The starting design was a 65-residue minibinder of three helices, modelled against a coenzyme Q-binding COQ10 START domain-containing protein. Every structure and effect described here came from computation, and none from experiment.

Target sequence: MPQFSSTRRVQHSADAMFALVADVERYPEFVPLCEALTVRSRREKAGRTLMIADMTVGYKAIRETFTSQVILKPSEREIDVSYVDGPFKYLSNVWRFADCGDGCCDVHFHIDYEFKSRMLGALMGAMFDRAFRKFSQAFEERADALHGTMARPAAGA

Starting binder: NDEEEKILEIMMELFDMLLDELGFDEEDEEEREELKELFRKAYKEAGKKALLLMLSIQFTIPKFQ

Here is the predicted structure of the unmutated complex.
């Protein structure tokens, strides 16, 4: 089963990042290509929230609407997303946020997928493999630079 | 037809922007062309639903720094 995982440290708390990603109705304000998001239904049970949402993405003359199921798990600081409609047999992703001190957190992203089409599956696999290689290379280059220099934020550089 | 070709051109532009986001550069030109060809074939199979594929990949790139 194809899968991909990534972790990125950000200078925001886990609670702040969870709240940002959980506020799906504001996605049109900052998610690339997202023009609208409408929550079709919302149900709460046992401290978790289940939403069915329609997201409209657009670019120039292209507009397309996709339906997703979103489960908010505040106590785990986790958000589960699956797409109900599209080219997938399934696509499921998990966001998880873990505090790393000093107002920062590790944002964990994990995705399991399988497409109805072998061509789409091959494309997705190649793209994730490229993304992982680029991230791995960037981490190695960063580590190499730190061995020979003082690490500083690039705010003044 | 003209509308279908126009839509394909827009989809190819979006895909090229995604490749930029993933860090492909001038040294990767042959690989970029191979991926663009694969995307063109995927578009013929899935149509505008290939946009969801691009969106799914885009979400793997952290953008909330």
């Amino acid at each position: 089963m194809p899968q991909f995982s990534s972790t990125r440290r950000v200078q925001h708390s886990a609670d702040a990042m969870f709240a940002l990603v959980a506020d799906v109705e504001r996605y049109p304000e900052f998610v690339p290509l997202c023009e609208a998001l409408t929550v079709r239904s919302r149900r709460e049970k046992a401290g978790r929230t289940l939403m069915i949402a329609d997201m409209t993405v657009g670019y120039k003359a292209i507009r397309e609407t996709f339906t997703s199921q979103v489960i908010l798990k505040p106590s785990e600081r986790e958000i589960d997303v699956s797409y109900v409609d599209g080219p997938f047999k399934y696509l499921s992703n998990v966001w998880r946020f873990a505090d790393c001190g000093d107002g920062c957190c590790d944002v964990h992203f994990h995705i399991d997928y399988e497409f109805k089409s072998r061509m789409l599956g091959a494309l997705m696999g190649a793209m994730f493999d490229r993304a992982f290689r680029k991230f791995s290379q960037a981490f190695e280059e960063r580590a190499d630079a730190l061995h020979g220099t003082m690490a500083r934020p690039a705010a003044g550089a | 037809n003209d509308e279908e070709e126009k839509i394909l051109e827009i989809m190819m532009e979006l895909f090229d922007m995604l490749l930029d986001e993933l860090g492909f550069d001038e040294e990767d030109e042959e690989e970029r062309e191979e991926l663009k060809e694969l995307f063109r074939k995927a578009y013929k199979e899935a149509g505008k639903k290939a946009l969801l594929l691009m969106l799914s990949i885009q979400f793997t790139i952290p953008k909330f720094q």

The binder's first helix ran past target Y59, K60 and I62, then continued toward target M127. Its second helix lay along the target's helical stretch from M119 to R130. The third reached in among hydrophobic target residues such as F66, F88 and F128. Around this largely nonpolar interface, acidic binder residues paired with target K60, R130 and K134. This design served as the initial running best.

The mutation M11->N, in the first helix, was predicted to be harmless. The small, polar asparagine still rested against target I62, as methionine had, although the pose shifted and binder I7 lost its own contact with I62. A long nonpolar side chain did not seem essential here, but the running best stayed as it was.

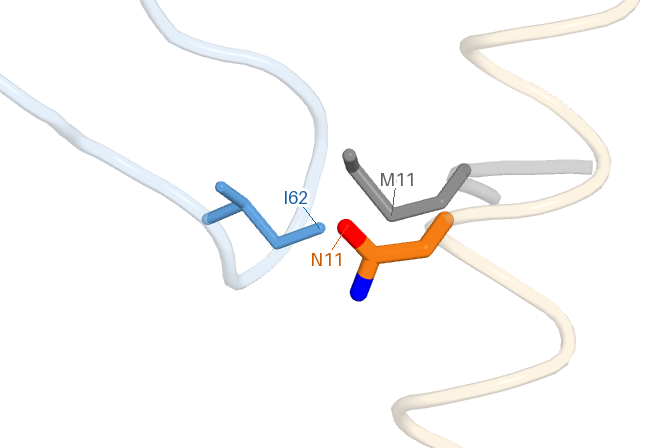
M11->N beside target I62, with the old side chain in gray, the new one in orange and target residues in blue. The close-ups each come from a single predicted structure, whose polar contacts are dashed; the text counts only contacts that most of the models share.

At the same position, M11->R scored level with the running best. Arginine has a hydrocarbon stem and a charged tip, so it could keep the contact with target I62 while adding a salt bridge to target E64. Meanwhile, binder L51 and L52 lost hydrophobic contacts, which may have offset the new bridge. The mutation was not kept.

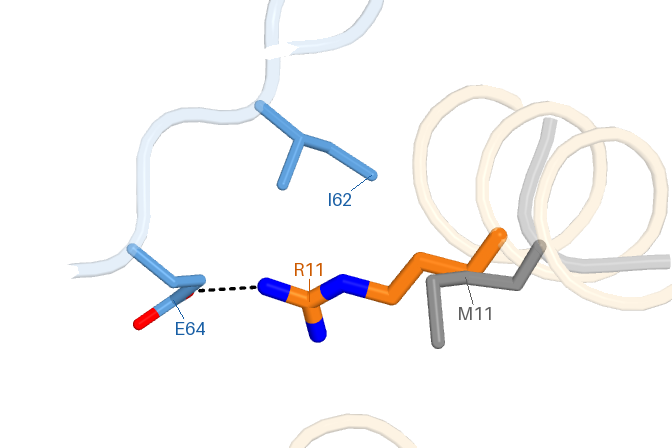
M11->R with target I62 and E64.

The variant E13->W/Q65->D made no appreciable difference to predicted binding. Binder E13 had hydrogen-bonded to target Y59 and paired with target K60, whereas tryptophan only grazed K60. At the binder's C-terminus, Q65 had lacked a steady partner, and in the shifted pose aspartate brushed target residues including Y83 and W95. The polar contacts of E13 looked dispensable, at least in this combination, and neither mutation was retained.

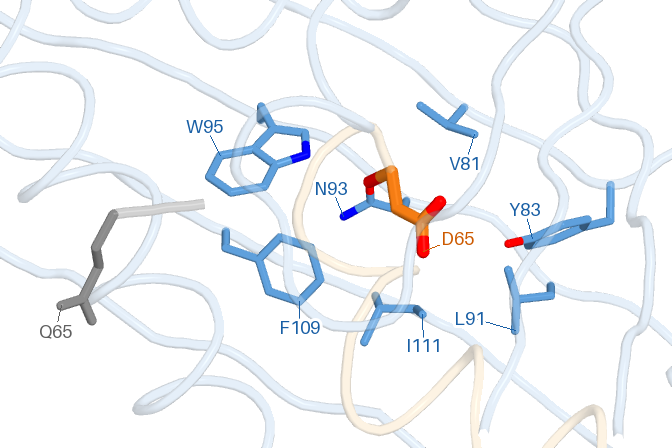
Q65->D near target Y83, L91 and W95, with the old binder laid onto the new pose.

F64->W, in the binder's tail, was predicted to be neutral. Phenylalanine had lain against target V10, M17 and W95. The pose moved, and the larger ring settled against target L20, F30, F139 and R142 instead. Trading one mostly hydrophobic patch for another brought no advantage, so the variant was set aside.

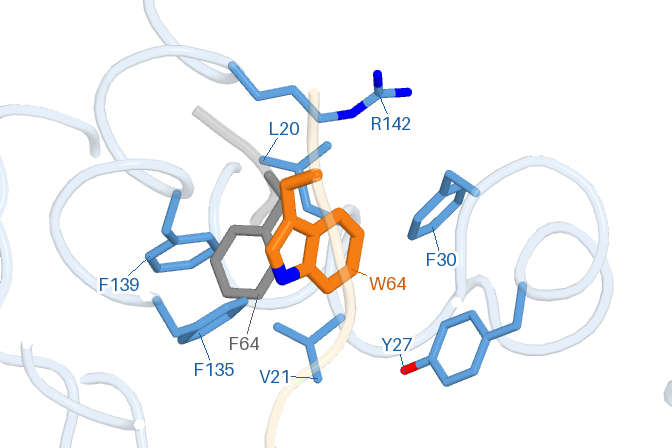
F64->W among target L20, F30, F139 and R142.

The pair G23->E/A42->M scored neither above nor below the running best. In the loop after the first helix, glutamate replaced a backbone hydrogen bond to target K134 with a salt bridge, but binder D28 lost its own bridge to that lysine. In the second helix, methionine kept alanine's contact with target L120 and extended to L123. The charge pairing had essentially changed hands, and the extra bulk gave no visible return. Both mutations were dropped.

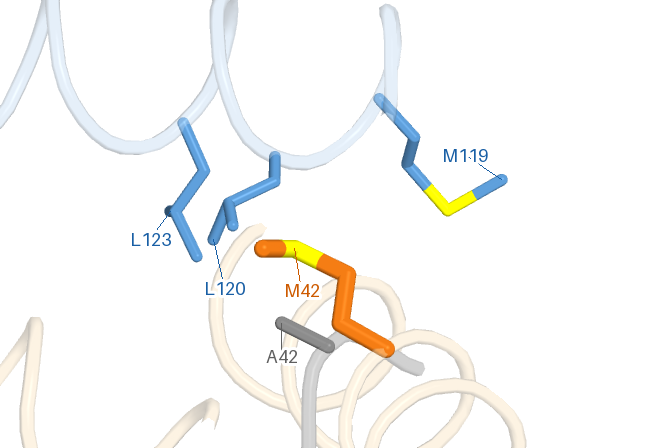
A42->M with target M119, L120 and L123.

K48->R, in the third helix, was predicted to boost binding by a large margin. Lysine had leaned against target I62 and E64 without forming a salt bridge, and arginine formed one with E64. Its flat guanidinium group can offer paired hydrogen bonds to a carboxylate, which may explain the preference. The pose also shifted, bringing binder F24 onto target A131, binder L35 onto target A126, and binder E45 into a hydrogen bond with the backbone of target R118. Since arginine at position 11 had reached E64 without benefit, the gain probably involved this reseating as well as the bridge. This variant became the running best.

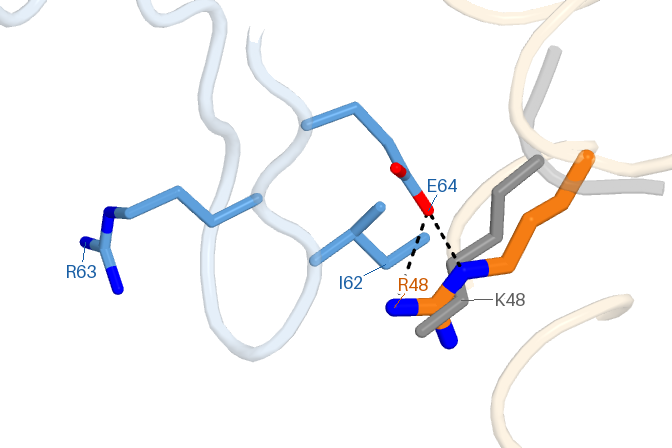
K48->R beside target I62, R63 and E64.

On that background, Q65->N was predicted to be harmless. The terminal glutamine had only skimmed target R8, and the shorter amide skimmed target F4 and S6. With so little contact either way, there was probably little to gain or lose, and glutamine stayed.

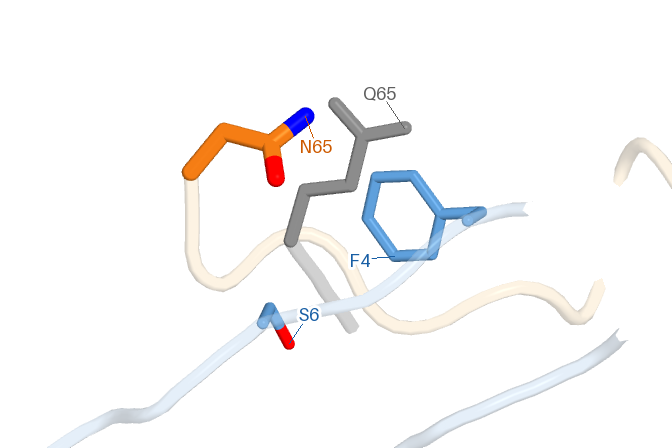
Q65->N near target F4 and S6, with the old binder laid onto the new pose.

K41->L, in the second helix, left predicted binding about where it was. Both side chains lay against target M119. Lysine's hydrocarbon stem apparently served that nonpolar neighbor as well as leucine did, and the mutation was not carried forward.

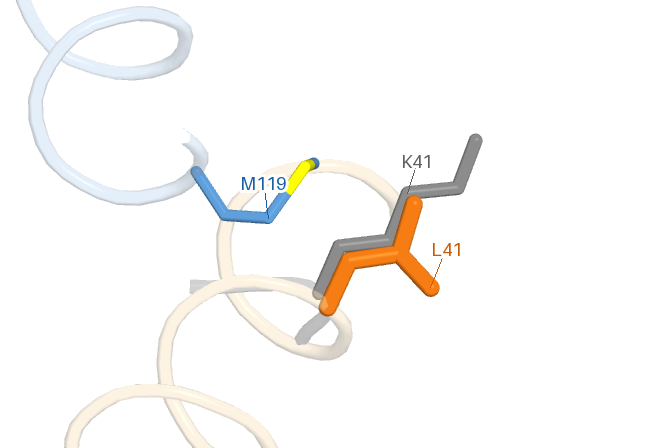
K41->L against target M119.

The mutation M11->L scored above the running best. Leucine touched target I62 just as methionine had, so the contacts alone did not explain the gain. Leucine favors helices and has less flexibility to lose on packing, which might make it a better fit than methionine, asparagine or arginine, though the latter two were tried before the K48->R shift. L11 joined R48 in the running best.

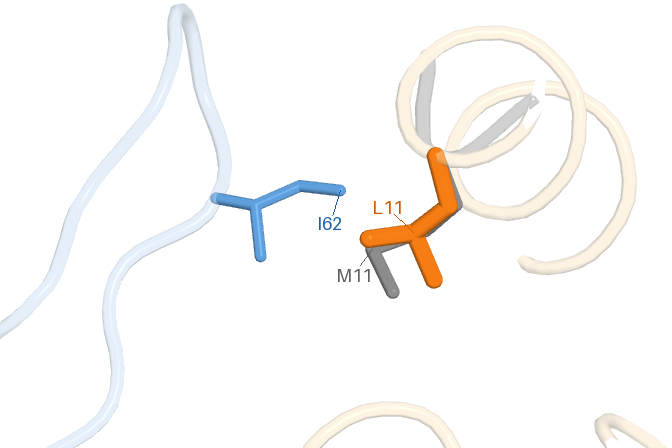
M11->L against target I62.

Q65->N was then tried on this updated design and was predicted to have no real effect. Neither amide held a lasting contact with the target, consistent with a loose chain end. The running best was unchanged.

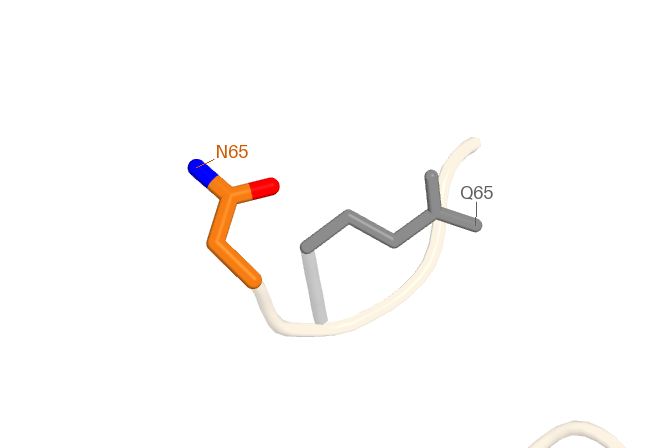
Q65->N, with no target residue close enough to be drawn.

Nearby in the tail, P62->S scored on a par with the running best. Neither proline nor serine engaged the target consistently. Binder F64 gained contacts with target F4 and F109 and a backbone hydrogen bond to target S6, perhaps because removing proline freed the chain. Those additions brought no predicted benefit, and proline remained.

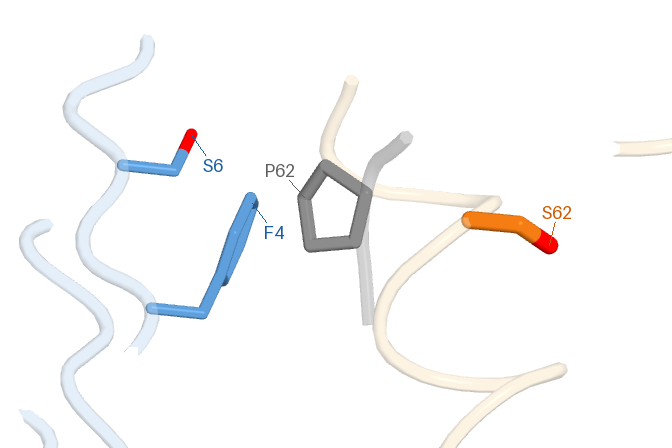
P62->S near target F4 and S6.

The variant E34->Q/A42->M, with both mutations in the second helix, was predicted to diminish binding. Binder E34 had formed a salt bridge with target R130, which neutral glutamine reduced to a hydrogen bond. Alanine had sat against target M119 and L120, while methionine now stretched from L120 to M124 and M127. The pose shifted, and binder F15 lost target L123 while binder L18 and L19 lost target M127. Methionine had been tolerated in the earlier pose, where it stopped short of M127, so crowding was a plausible cause here. The two mutations could not be separated, however, and both were discarded.

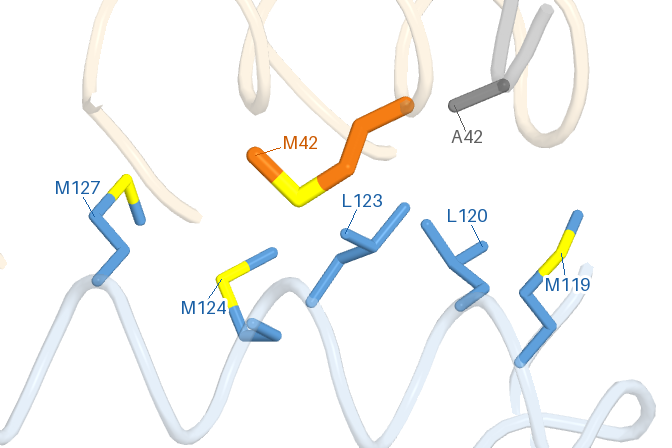
A42->M among target L120, L123, M124 and M127.

On its own, A42->L was predicted to be harmful. Leucine gave up alanine's contacts with target M119 and L120 for L123, M124 and M127. Again binder L18 and L19 came away from M127, and binder L35 also lost target A126. This suggested that, in the current arrangement, a larger side chain at position 42 displaced other useful packing. Alanine was kept.

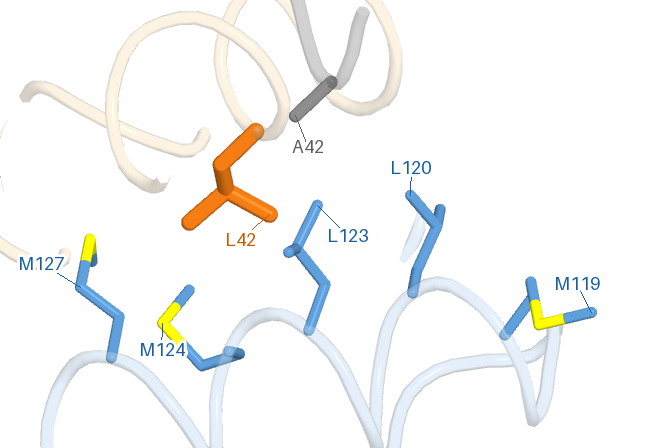
A42->L among target L120, L123, M124 and M127.

L35->I, also in the second helix, scored below the running best. Leucine had nestled against target A126, M127 and R130, but its isomer made only glancing contact with L123, A126 and M127. Binder L19 lost M127 too, and a new salt bridge from binder E31 to target R130 did not compensate. Isoleucine branches closer to the backbone, so it probably could not fill the same space despite being similarly hydrophobic. The variant was dropped.

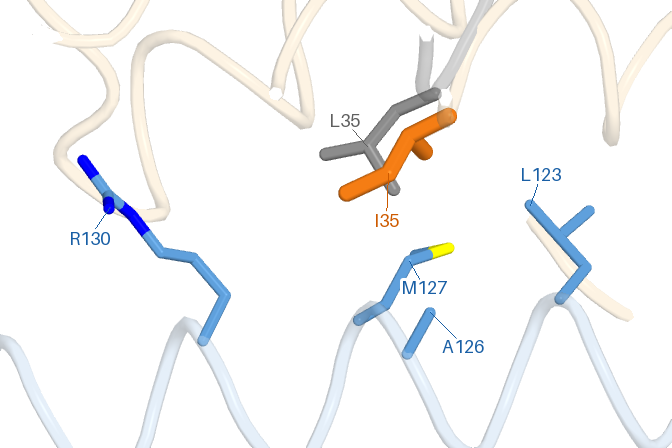
L35->I with target L123, A126, M127 and R130.

For E34->D, the prediction was essentially no change. Aspartate kept the salt bridge to target R130, although it lacked glutamate's additional packing against that residue. Either acid seemed able to reach the long, flexible arginine, and glutamate stayed in place.

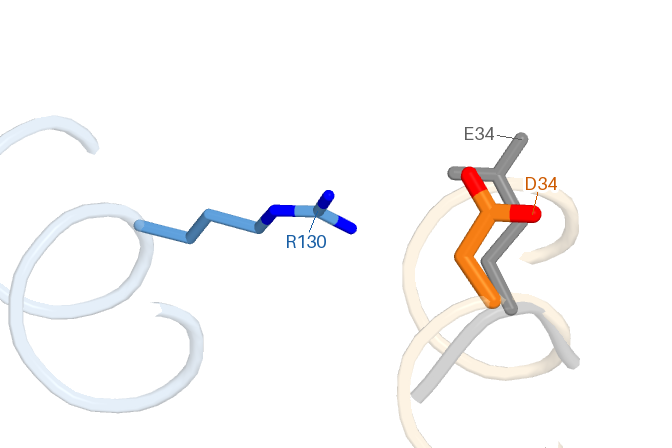
E34->D beside target R130.

In the third helix, L53->A/S56->A was predicted to be helpful. Binder L53 had by now been resting against target F66, Y83, P87 and F88, and alanine retained only F66 and F88. At position 56, serine had contacted target V57, whereas alanine lightly touched V57 and L33. The gain therefore did not come with more contacts. Less bulk may have eased the fit against the aromatic rings, or replacing a hydroxyl with helix-favoring alanine may have suited the nonpolar surroundings. Neither mutation was tested alone, and both entered the running best.

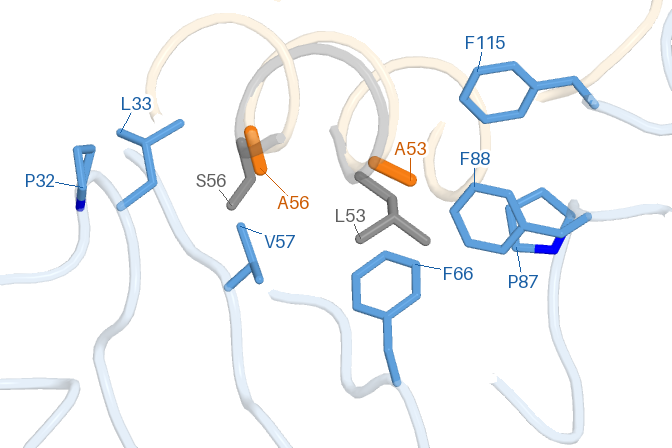
L53->A/S56->A with target L33, V57, F66 and F88.

The variant F24->I/Q58->G was predicted to weaken binding. In the loop, isoleucine preserved phenylalanine's contacts with target R130 and A131. In the third helix, glutamine had hydrogen-bonded to target Y113 and lain against target F128, while glycine lost that bond and hardly reached M124 and F128. Binder E45 also lost its hold on target R118 and M119. Glycine removes a side chain and tends to destabilize helices, making it the likelier cause, though this was not isolated. Neither mutation was kept.

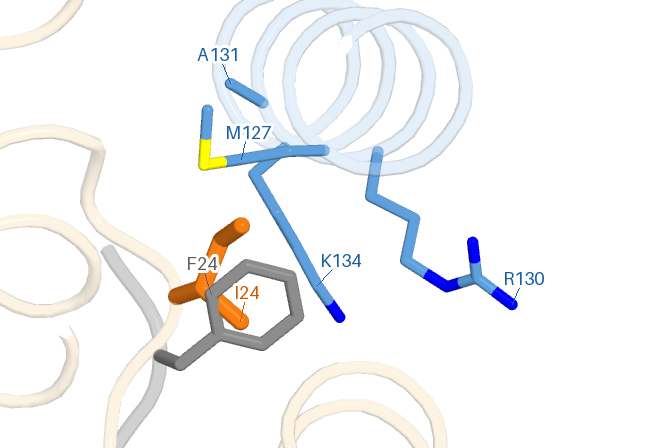
F24->I with target M127, R130, A131 and K134.

L35->Y scored below the running best. Tyrosine lay against target L123, A126 and M127 and hydrogen-bonded to the backbone of A126, but it did not keep leucine's contact with R130. Around it, binder F24 lost target A131, binder E34 lost its bridge to R130, and binder E45 lost its bond to target R118. Together with the isoleucine result, this suggested a site sensitive to shape, where an added hydrogen bond could not make up for disturbed neighbors. Leucine was retained.

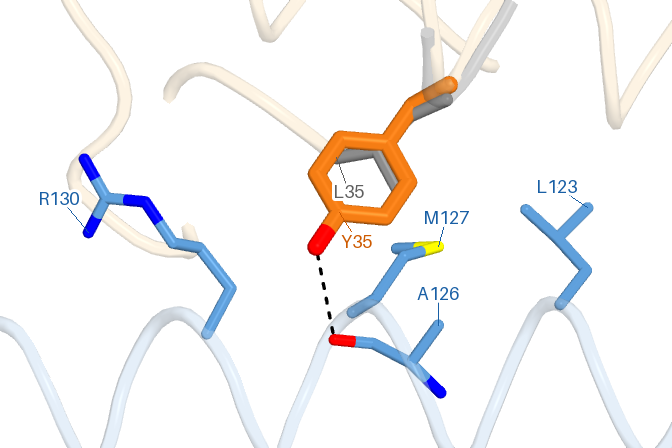
L35->Y with target L123, A126, M127 and R130.

The combination E34->Y/F59->H was predicted to be harmless. Tyrosine lay against target R130 in place of glutamate's salt bridge, and binder E31 took over the charge pairing. In the third helix, phenylalanine had only brushed target P32 and L33, and histidine brushed P32. An acid at position 34 thus appeared replaceable, perhaps because a neighbor could stand in. The running best remained the same.

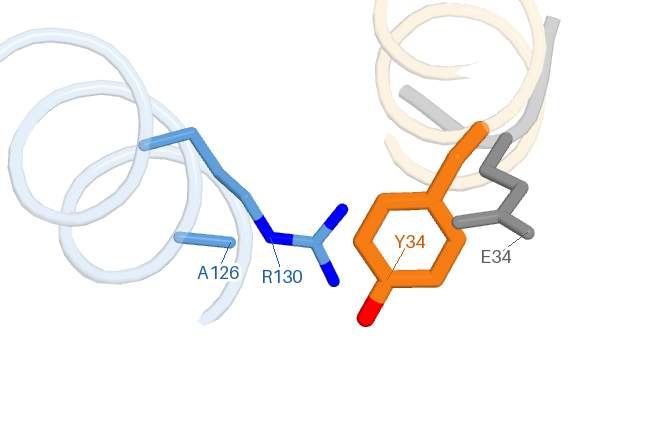
E34->Y with target A126 and R130.

The best design overall was M11->L/K48->R/L53->A/S56->A. It scored far above the starting design, and its interface was predicted with confidence.

Final binder: NDEEEKILEILMELFDMLLDELGFDEEDEEEREELKELFRKAYKEAGRKALLAMLAIQFTIPKFQ

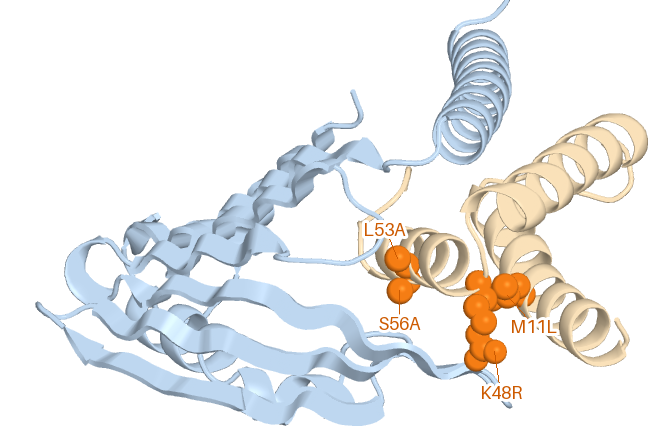
The whole final complex, with the target in pale blue, the binder in pale orange and the side chains that differ from the start as orange spheres.

For this target, the predictions favored arginine at binder position 48, facing target E64, and leucine at position 11, against target I62. They favored a hydrophobic face over target L123 and M127, supplied by binder F15, L18, L19 and L35, with leucine preferred at 35 and a small alanine at 42. In the third helix, they favored alanines at 53 and 56 as a pair, near target F66, F88 and V57. Keeping glutamine at 58 to hydrogen-bond with target Y113 also looked useful, though that evidence came from a double mutation.

Acidic residues suited target R130 and K134, with some freedom in which binder position supplied them, while the tail mutations made little difference. The changes to avoid, according to the predictions, were isoleucine or tyrosine at 35, extra bulk at 42 once R48 was in place, and probably glycine at 58. Throughout, a side chain that fitted without displacing its neighbors appeared to matter more than one that simply touched more of the target.